# Side-chain swaps in a minibinder for a VRR-NUC domain

The target is the VRR-NUC domain-containing protein of Phycicoccus endophyticus.

Target sequence: MAQTLRCLTYHTHDSRRSNPGSPDLVIAGRRGVLYRELKTATGRLSRAQDEWLSTLVLAGANAAVWRPEDWPVRIHREIRAVS

Starting binder sequence: MESKIEKAAESLVKGLLTLGLYTPKKKQLIFRLRDDEGELVIILNIPENVEAEIEEDENGNLTADLEEIEEEEQ

Predicted structure:
């Protein structure tokens, strides 16, 4: 009968310790973890962002960029792959 | 078949893409979405002037609400 759906939120704040180019979004599910930078359709990666993503990819992480054109198909597929 | 937590995560991503905000000051929010079928942990590094919440509607669907807080300040 009842659906056990929970959403817990935690807030952290450390503006002095922001790493330039760190990913905007991390999604961790049962089957894996996505690291994603979000950009507008024409937005460019800064050098720091590009270096950060490249470092993650070289380490074997699932790191990439999502843009509005990736909605909904690519984004759905990639979230499902880790959930 | 797409679960409610997958739809919630997609709704959050859609909101983030729509805002398209750029700022050097960021904060971190963590959402833990959990149901009988799975769990997604979503970590956001978003501008400090953005608020994000995940809400349940009358039909039990989860949607993300994102809002830019205007701080025209001295």
């Amino acid at each position: 009968m009842a659906q056990t759906l929970r959403c817990l939120t935690y807030h952290t704040h450390d503006s002095r310790r922001s790493n330039p180019g760190s990913p905007d979004l991390v999604i961790a599910g049962r089957r894996g973890v996505l690291y994603r930078e979000l950009k507008t359709a024409t937005g460019r990666l800064s050098r720091a962002q590009d270096e950060w993503l490249s470092t993650l990819v070289l380490a074997g992480a699932n790191a990439a960029v999502w843009r509005p054109e990736d909605w909904p198909v690519r984004i759905h597929r990639e979230i499902r792959a880790v959930s | 078949m797409e679960s409610k937590i997958e739809k919630a995560a997609e709704s959050l991503v859609k909101g983030l893409l729509t805002l398209g905000l750029y700022t050097p000051k960021k904060k971190q929010l963590i959402f833990r979405l959990r149901d009988d079928e799975g769990e997604l942990v979503i970590i956001l590094n978003i501008p400090e002037n953005v608020e994000a919440e995940i809400e349940e509607d009358e039909n039990g669907n989860l949607t993300a609400d994102l809002e830019e807080i205007e701080e025209e300040e001295q």

Every structure and outcome described here is computed, and none rests on a binding measurement.

## Leu16Thr

With Leu16Thr, computed binding goes down. Leu16, in the binder's first helix, rests against the target's Leu38. Threonine is shorter, partly polar and less at home in a helix, so it probably covers that leucine poorly, though the model cannot place this design reliably enough to tell.

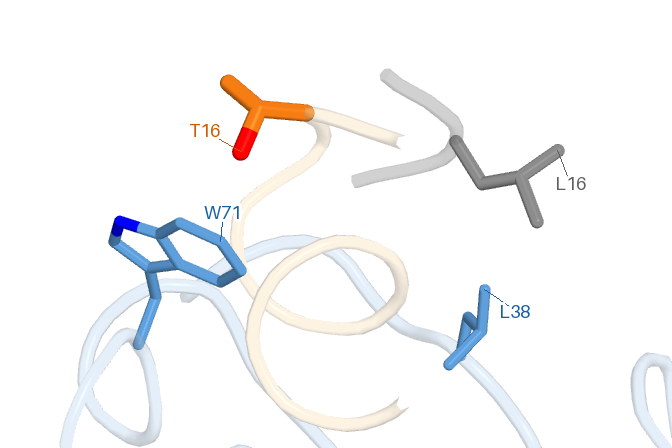
Leu16Thr, overlaid on the earlier pose near the target's Leu38 and Trp71, with the old side chain gray, the new one orange and target residues blue. In every panel, a dashed line is a polar contact in that particular model; the text follows the consensus of the predictions, so the two can differ.

## Glu2Val/Glu10Lys/Ile42Glu/Asn45Asp

Predicted affinity decreases sharply for Glu2Val/Glu10Lys/Ile42Glu/Asn45Asp, and the pose becomes uncertain. In the working design, both glutamates meet the target's His76, Ile42 lies against target Ile27, and Asn45 pairs with the backbone of target Asp24. Acids beside that isoleucine and that aspartate both look costly, but the four swaps cannot be separated.

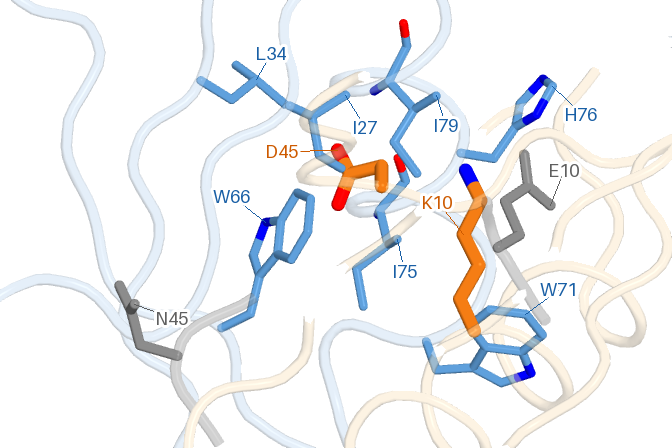
Glu10Lys and Asn45Asp, overlaid on the earlier pose, with target residues including Ile27, Trp71 and His76.

## Glu2Tyr/Glu6Gln/Ala9Arg/Leu29Phe

The Glu2Tyr/Glu6Gln/Ala9Arg/Leu29Phe design is less likely to bind, by the model, and has no dependable placement. Gln6 lacks the charge for Glu6's salt bridge to the target's Arg80, while the other swaps add bulk against target His76, Ile79 and His11, respectively. Crowding is plausible, especially where arginine replaces the small Ala9, but no swap is tested alone.

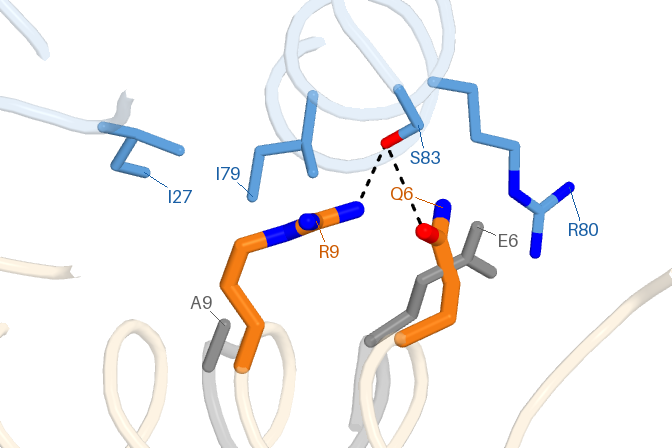
Glu6Gln and Ala9Arg beside the target's Ile27, Ile79, Arg80 and Ser83.

## Lys27Leu/Gln28His/Arg32Gln/Asp35Glu

The predicted effect of Lys27Leu/Gln28His/Arg32Gln/Asp35Glu is strongly negative. All four sit in the binder's first strand, where Gln28 and Arg32 make backbone hydrogen bonds to the target's Thr12 and Leu8; the other two only graze the target. The new residues could in principle keep those bonds, and with the new pose unresolved, the contacts do not explain the loss.

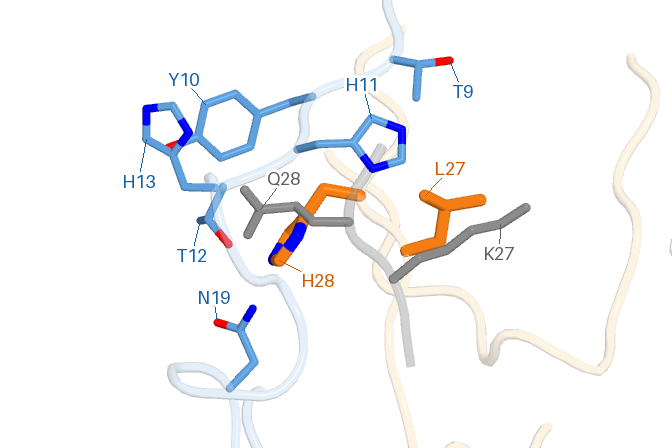
Gln28His and Lys27Leu alongside the target's Thr9 to His13 and Asn19.

## Leu16Gln

Leu16Gln lowers predicted affinity and leaves the docking in doubt. Glutamine has the length that threonine lacks, yet it brings a polar amide to the target's Leu38. Together, the two results suggest that this binder position needs a nonpolar side chain.

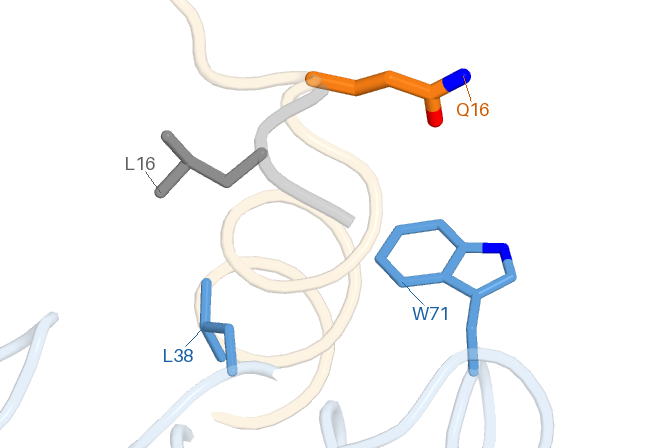
Leu16Gln, overlaid on the earlier pose, near the target's Leu38 and Trp71.

## Asp36Asn

Computed binding hardly moves with Asp36Asn. Asp36 sits in a binder loop with no lasting target contact, and asparagine merely brushes the target's Gln3. The neighboring Glu37 loses its backbone hydrogen bond to target Arg30, apparently at little cost. The working design keeps Asp36.

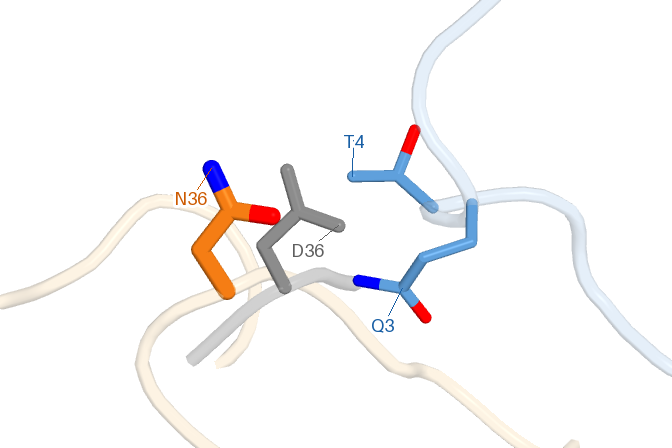
Asp36Asn near the target's Gln3 and Thr4.

## Glu2Lys/Ala9Glu/Lys27Glu/Leu33Tyr

For Glu2Lys/Ala9Glu/Lys27Glu/Leu33Tyr, computed binding goes down steeply, and the model settles on no clear complex. Two charges are reversed, tyrosine replaces the leucine lying against the target's Cys7, and an acid replaces the alanine facing target Ile79. This is a second loss involving a larger, charged residue at binder position 9, although the accompanying swaps could be responsible.

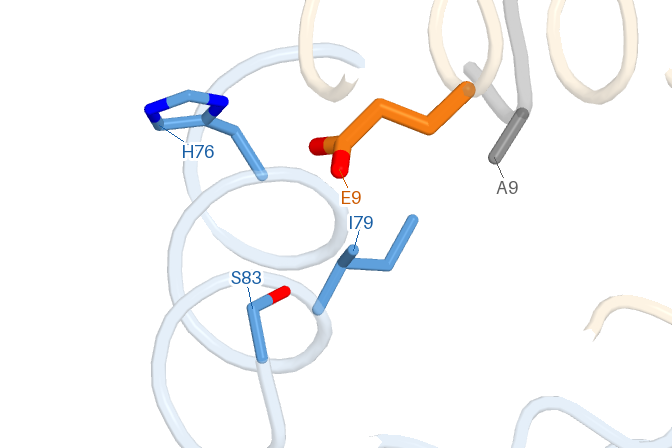
Ala9Glu with the target's His76, Ile79 and Ser83.

## Lys27His/Gly38Asp/Ile42Asn/Leu44Lys

By the model, Lys27His/Gly38Asp/Ile42Asn/Leu44Lys is much less likely to bind, and its position on the target is unclear. Of the original residues, only Ile42 makes a substantial contact, with the target's Ile27; Leu44 lies lightly by target Asp24 and Leu25. Making both polar may spoil a hydrophobic face of the binder's second strand, though losing Gly38 could also strain the fold.

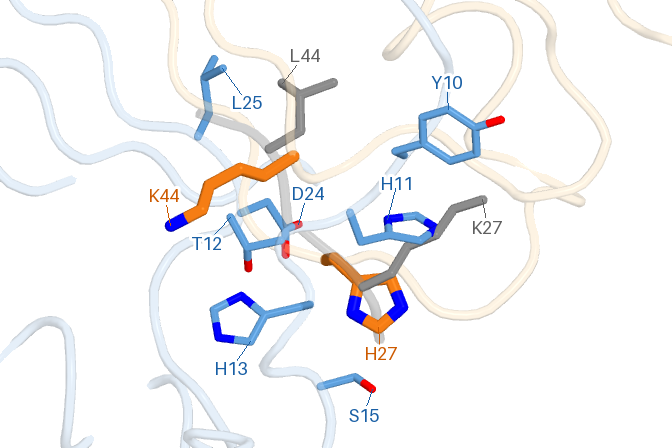
Lys27His and Leu44Lys with target residues including His11, Thr12, Asp24 and Leu25.

## Lys14Arg

Lys14Arg leaves predicted affinity about where it was. Either long, basic side chain lies against the target's Trp71, so the ring seems to accept both. The binder's Met1 loses a backbone hydrogen bond to target Arg80, and the swap is not carried forward.

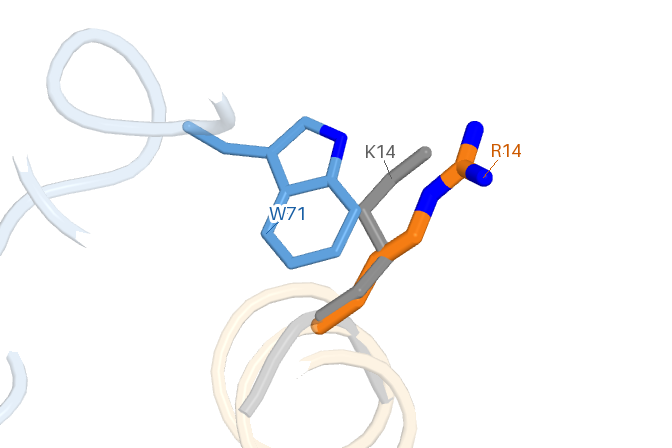
Lys14Arg beside the target's Trp71.

## Glu2Leu

The predicted effect of Glu2Leu is neutral. Leucine takes over the glutamate's contact with the target's His76, suggesting that this binder loop position needs no charge. The salt bridge from the binder's Glu6 to target Arg80 also disappears without a net penalty. The working design stays as it is.

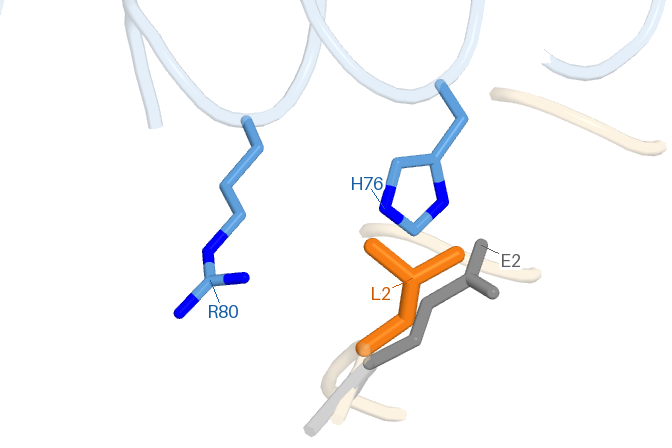
Glu2Leu with the target's His76 and Arg80.

## Leu40Lys

Computed binding goes down markedly with Leu40Lys. Leu40, on the binder's second strand, sits against the target's Ser83, just beyond its helix. The lysine design cannot be positioned with confidence, but a reasonable inference is that the swap forces a charge into a sheltered spot better filled by leucine.

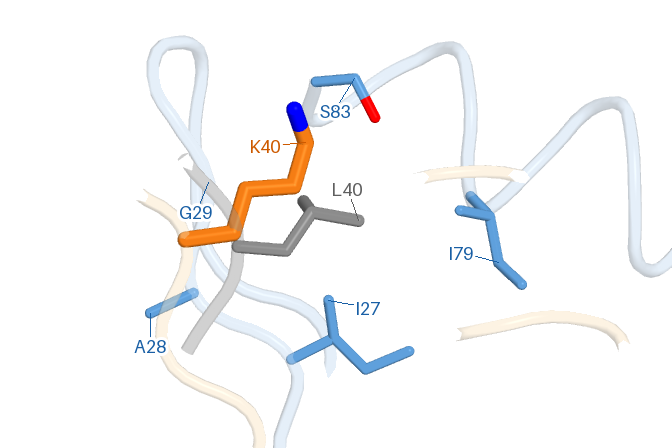
Leu40Lys among the target's Ile27, Ala28, Gly29, Ile79 and Ser83.

## Ile42Arg

Ile42Arg brings a large decrease in predicted affinity, again without a trustworthy pose. Isoleucine suits a strand and offers a hydrophobic partner to the target's Ile27, whereas arginine brings a bulky charged group. This swap isolates position 42 and suggests that glutamate and asparagine there contributed to the earlier losses.

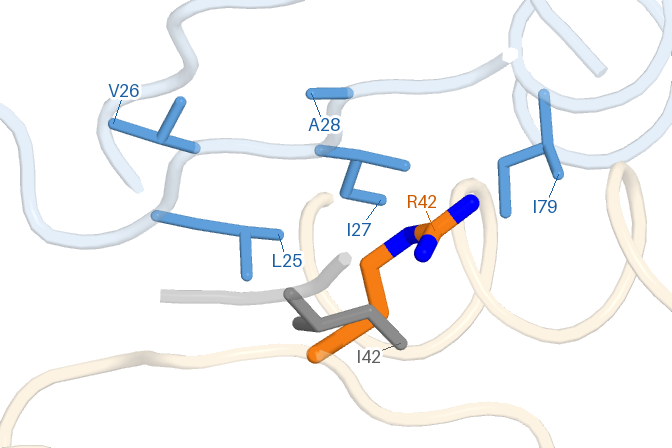
Ile42Arg, overlaid on the earlier pose, with the target's Leu25 to Ala28 and Ile79.

## Met1Glu

With Met1Glu, computed binding goes up, and this becomes the working design. Met1 made a backbone hydrogen bond to the target's Arg80, which Glu1 only skims. The binder's Phe31 also shifts from target Thr9 to Cys7. An acid near the arginine may help electrostatically, but no salt bridge from Glu1 appears, and the contacts do not account for the gain.

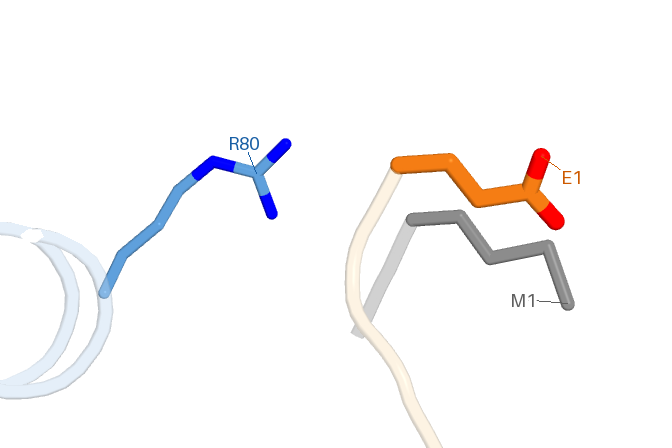
Met1Glu near the target's Arg80.

## Glu6Ala/Leu29Ile/Arg32Leu/Glu39Asp

Predicted affinity is essentially unchanged by Glu6Ala/Leu29Ile/Arg32Leu/Glu39Asp, so the swaps are set aside. Ala6 gives up the salt bridge to the target's Arg80 and the hydrogen bond to Ser83, and the binder's Glu2 leaves target His76. In exchange, Ile29 meets target His11, Leu32 pairs with the backbone of target Leu8, and Asp39 forms a salt bridge with target Arg30. Gains and losses may cancel.

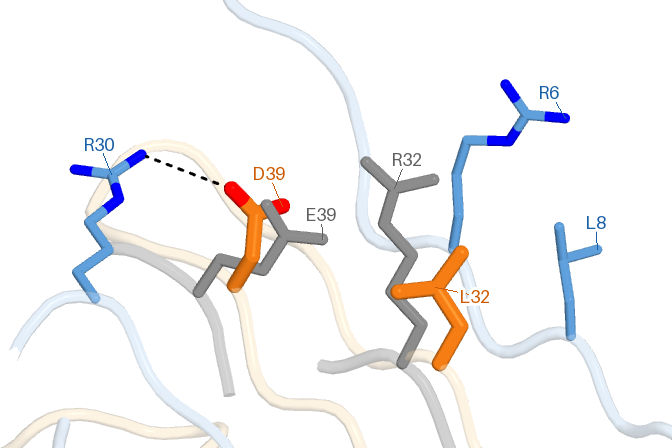
Arg32Leu and Glu39Asp with the target's Arg6, Leu8 and Arg30.

## Glu2His

The Glu2His design is about as likely to bind as the working design, by the model, and is not kept. Histidine retains the contact with the target's His76 and adds a hydrogen bond to it. Elsewhere, the binder's Gln28 gains a backbone hydrogen bond to target Thr12, and its Glu48 reaches target His13. Extra contacts at these margins seem to add little.

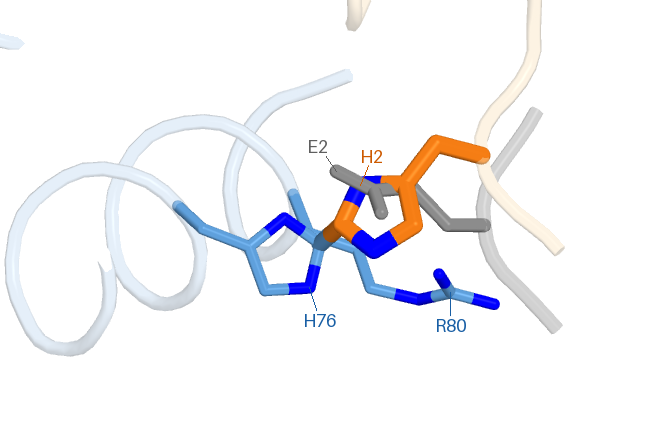
Glu2His beside the target's His76 and Arg80.

## Tyr22Arg

The predicted effect of Tyr22Arg is positive, and the swap joins Glu1 in the working design. Tyr22, in a binder loop, hydrogen-bonded to the backbone of the target's Leu38 and leaned on Thr40. Arginine has no persistent target contact, and the binder's Phe31 loses target Cys7. Since contacts are only lost, they leave the improvement unexplained.

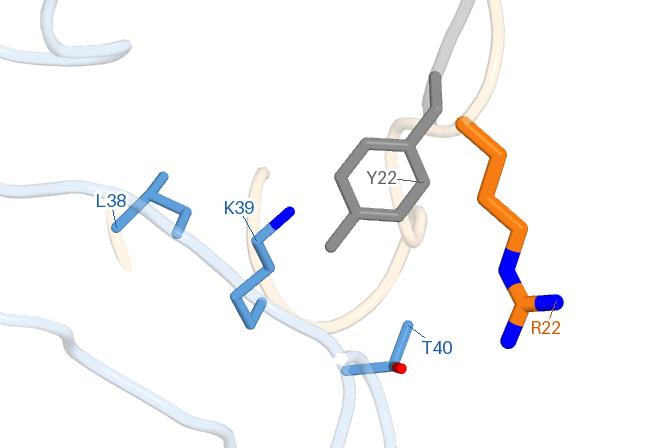
Tyr22Arg near the target's Leu38, Lys39 and Thr40.

## Glu48Lys

Glu48Lys makes no real difference to computed binding. The glutamate had only a glancing contact with the target's His13, while lysine forms a salt bridge with target Asp14. A charge pair between two loops may gain little in competition with water. The working design retains Glu48.

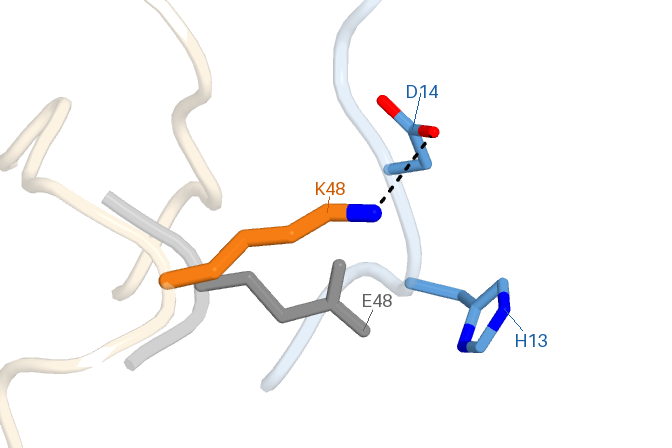
Glu48Lys with the target's His13 and Asp14.

## Glu2Leu/Glu10Ala/Leu16Met/Leu44Met

Predicted affinity increases with Glu2Leu/Glu10Ala/Leu16Met/Leu44Met, and all four swaps are carried forward. Leu2 trades a hydrogen bond to the target's His76 for close contact with both His76 and Arg80. Ala10 lets go of that histidine but stays against target Trp71. Met16, nonpolar like leucine, keeps target Leu38 and extends to Asp24, while Met44 loosens the contact with target Leu25.

The binder's Glu6 also settles against target Ile79, and its Lys27 leaves target His11. Removing two acids may let the binder fit more snugly against the target's helix. Still, no swap can take the credit, and Glu2Leu alone was neutral in the starting design.

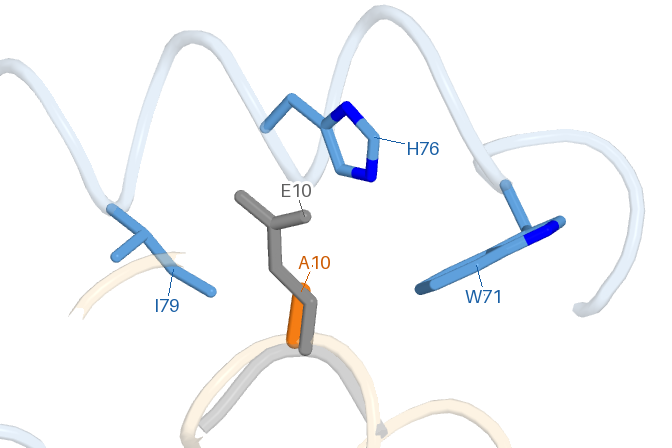
Glu10Ala with the target's Trp71, His76 and Ile79.

## Ser11Leu

Computed binding holds steady with Ser11Leu, which is not adopted. Serine and leucine alike make only slight contact with the target's Trp71, although the binder's Val13 gains target Leu25. Position 11 seems too far to the side of the helix's binding face for extra hydrophobic bulk to help.

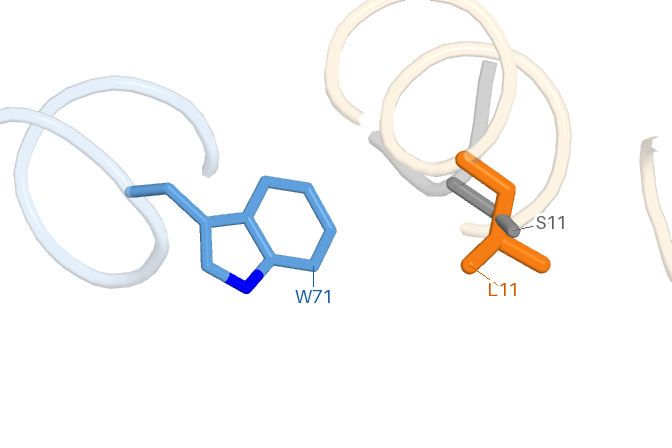
Ser11Leu near the target's Trp71.

## The resulting design

The best design carries Met1Glu/Glu2Leu/Glu10Ala/Leu16Met/Tyr22Arg/Leu44Met. By the model, it is far more likely to bind than the starting design, and its interface is predicted with confidence.

Final binder sequence: ELSKIEKAAASLVKGMLTLGLRTPKKKQLIFRLRDDEGELVIIMNIPENVEAEIEEDENGNLTADLEEIEEEEQ

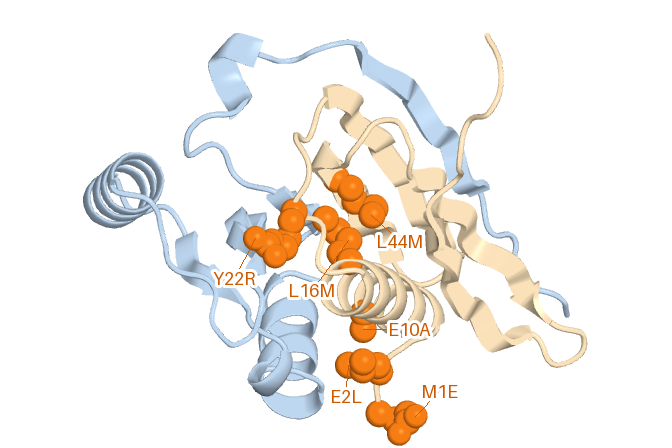
The whole final complex, with the target pale blue, the binder pale orange and the side chains that differ from the start as orange spheres.

## What this target wants from a binder

The predictions favor two binder strands that pair with target strands through their backbones. Binder residues 28, 30, 32 and 34 bond to the target's Thr12, Tyr10, Leu8 and Arg6, and residues 41, 43 and 45 bond to its Ala28, Val26 and Asp24. Hydrophobic side chains accompany this pairing, with Phe31 and Leu33 against target Cys7, Leu40 by target Ser83, and Ile42 against target Ile27. The clearest things to avoid are basic residues at 40 and 42, each of which alone causes a large predicted loss.

Along the binder's first helix, the model favors a largely nonpolar face. Ala9 meets the target's Ile79, Ala10 its Trp71, Val13 its Trp66 and Ile75, and Met16 and Leu17 its Leu38. Position 16 accepts leucine or methionine and fares worse with threonine or glutamine. Position 14 can offer lysine or arginine to target Trp71. Position 9 is probably best kept small, though that evidence comes only from combined swaps.

At the edges, the predictions favor glutamate over methionine at binder position 1 and arginine over tyrosine at 22, for reasons the contacts do not reveal. Position 2 tolerates glutamate, leucine or histidine. Added salt bridges and hydrogen bonds around the rim bring no clear predicted gain here, so the paired strands and their hydrophobic contacts are the features to preserve first.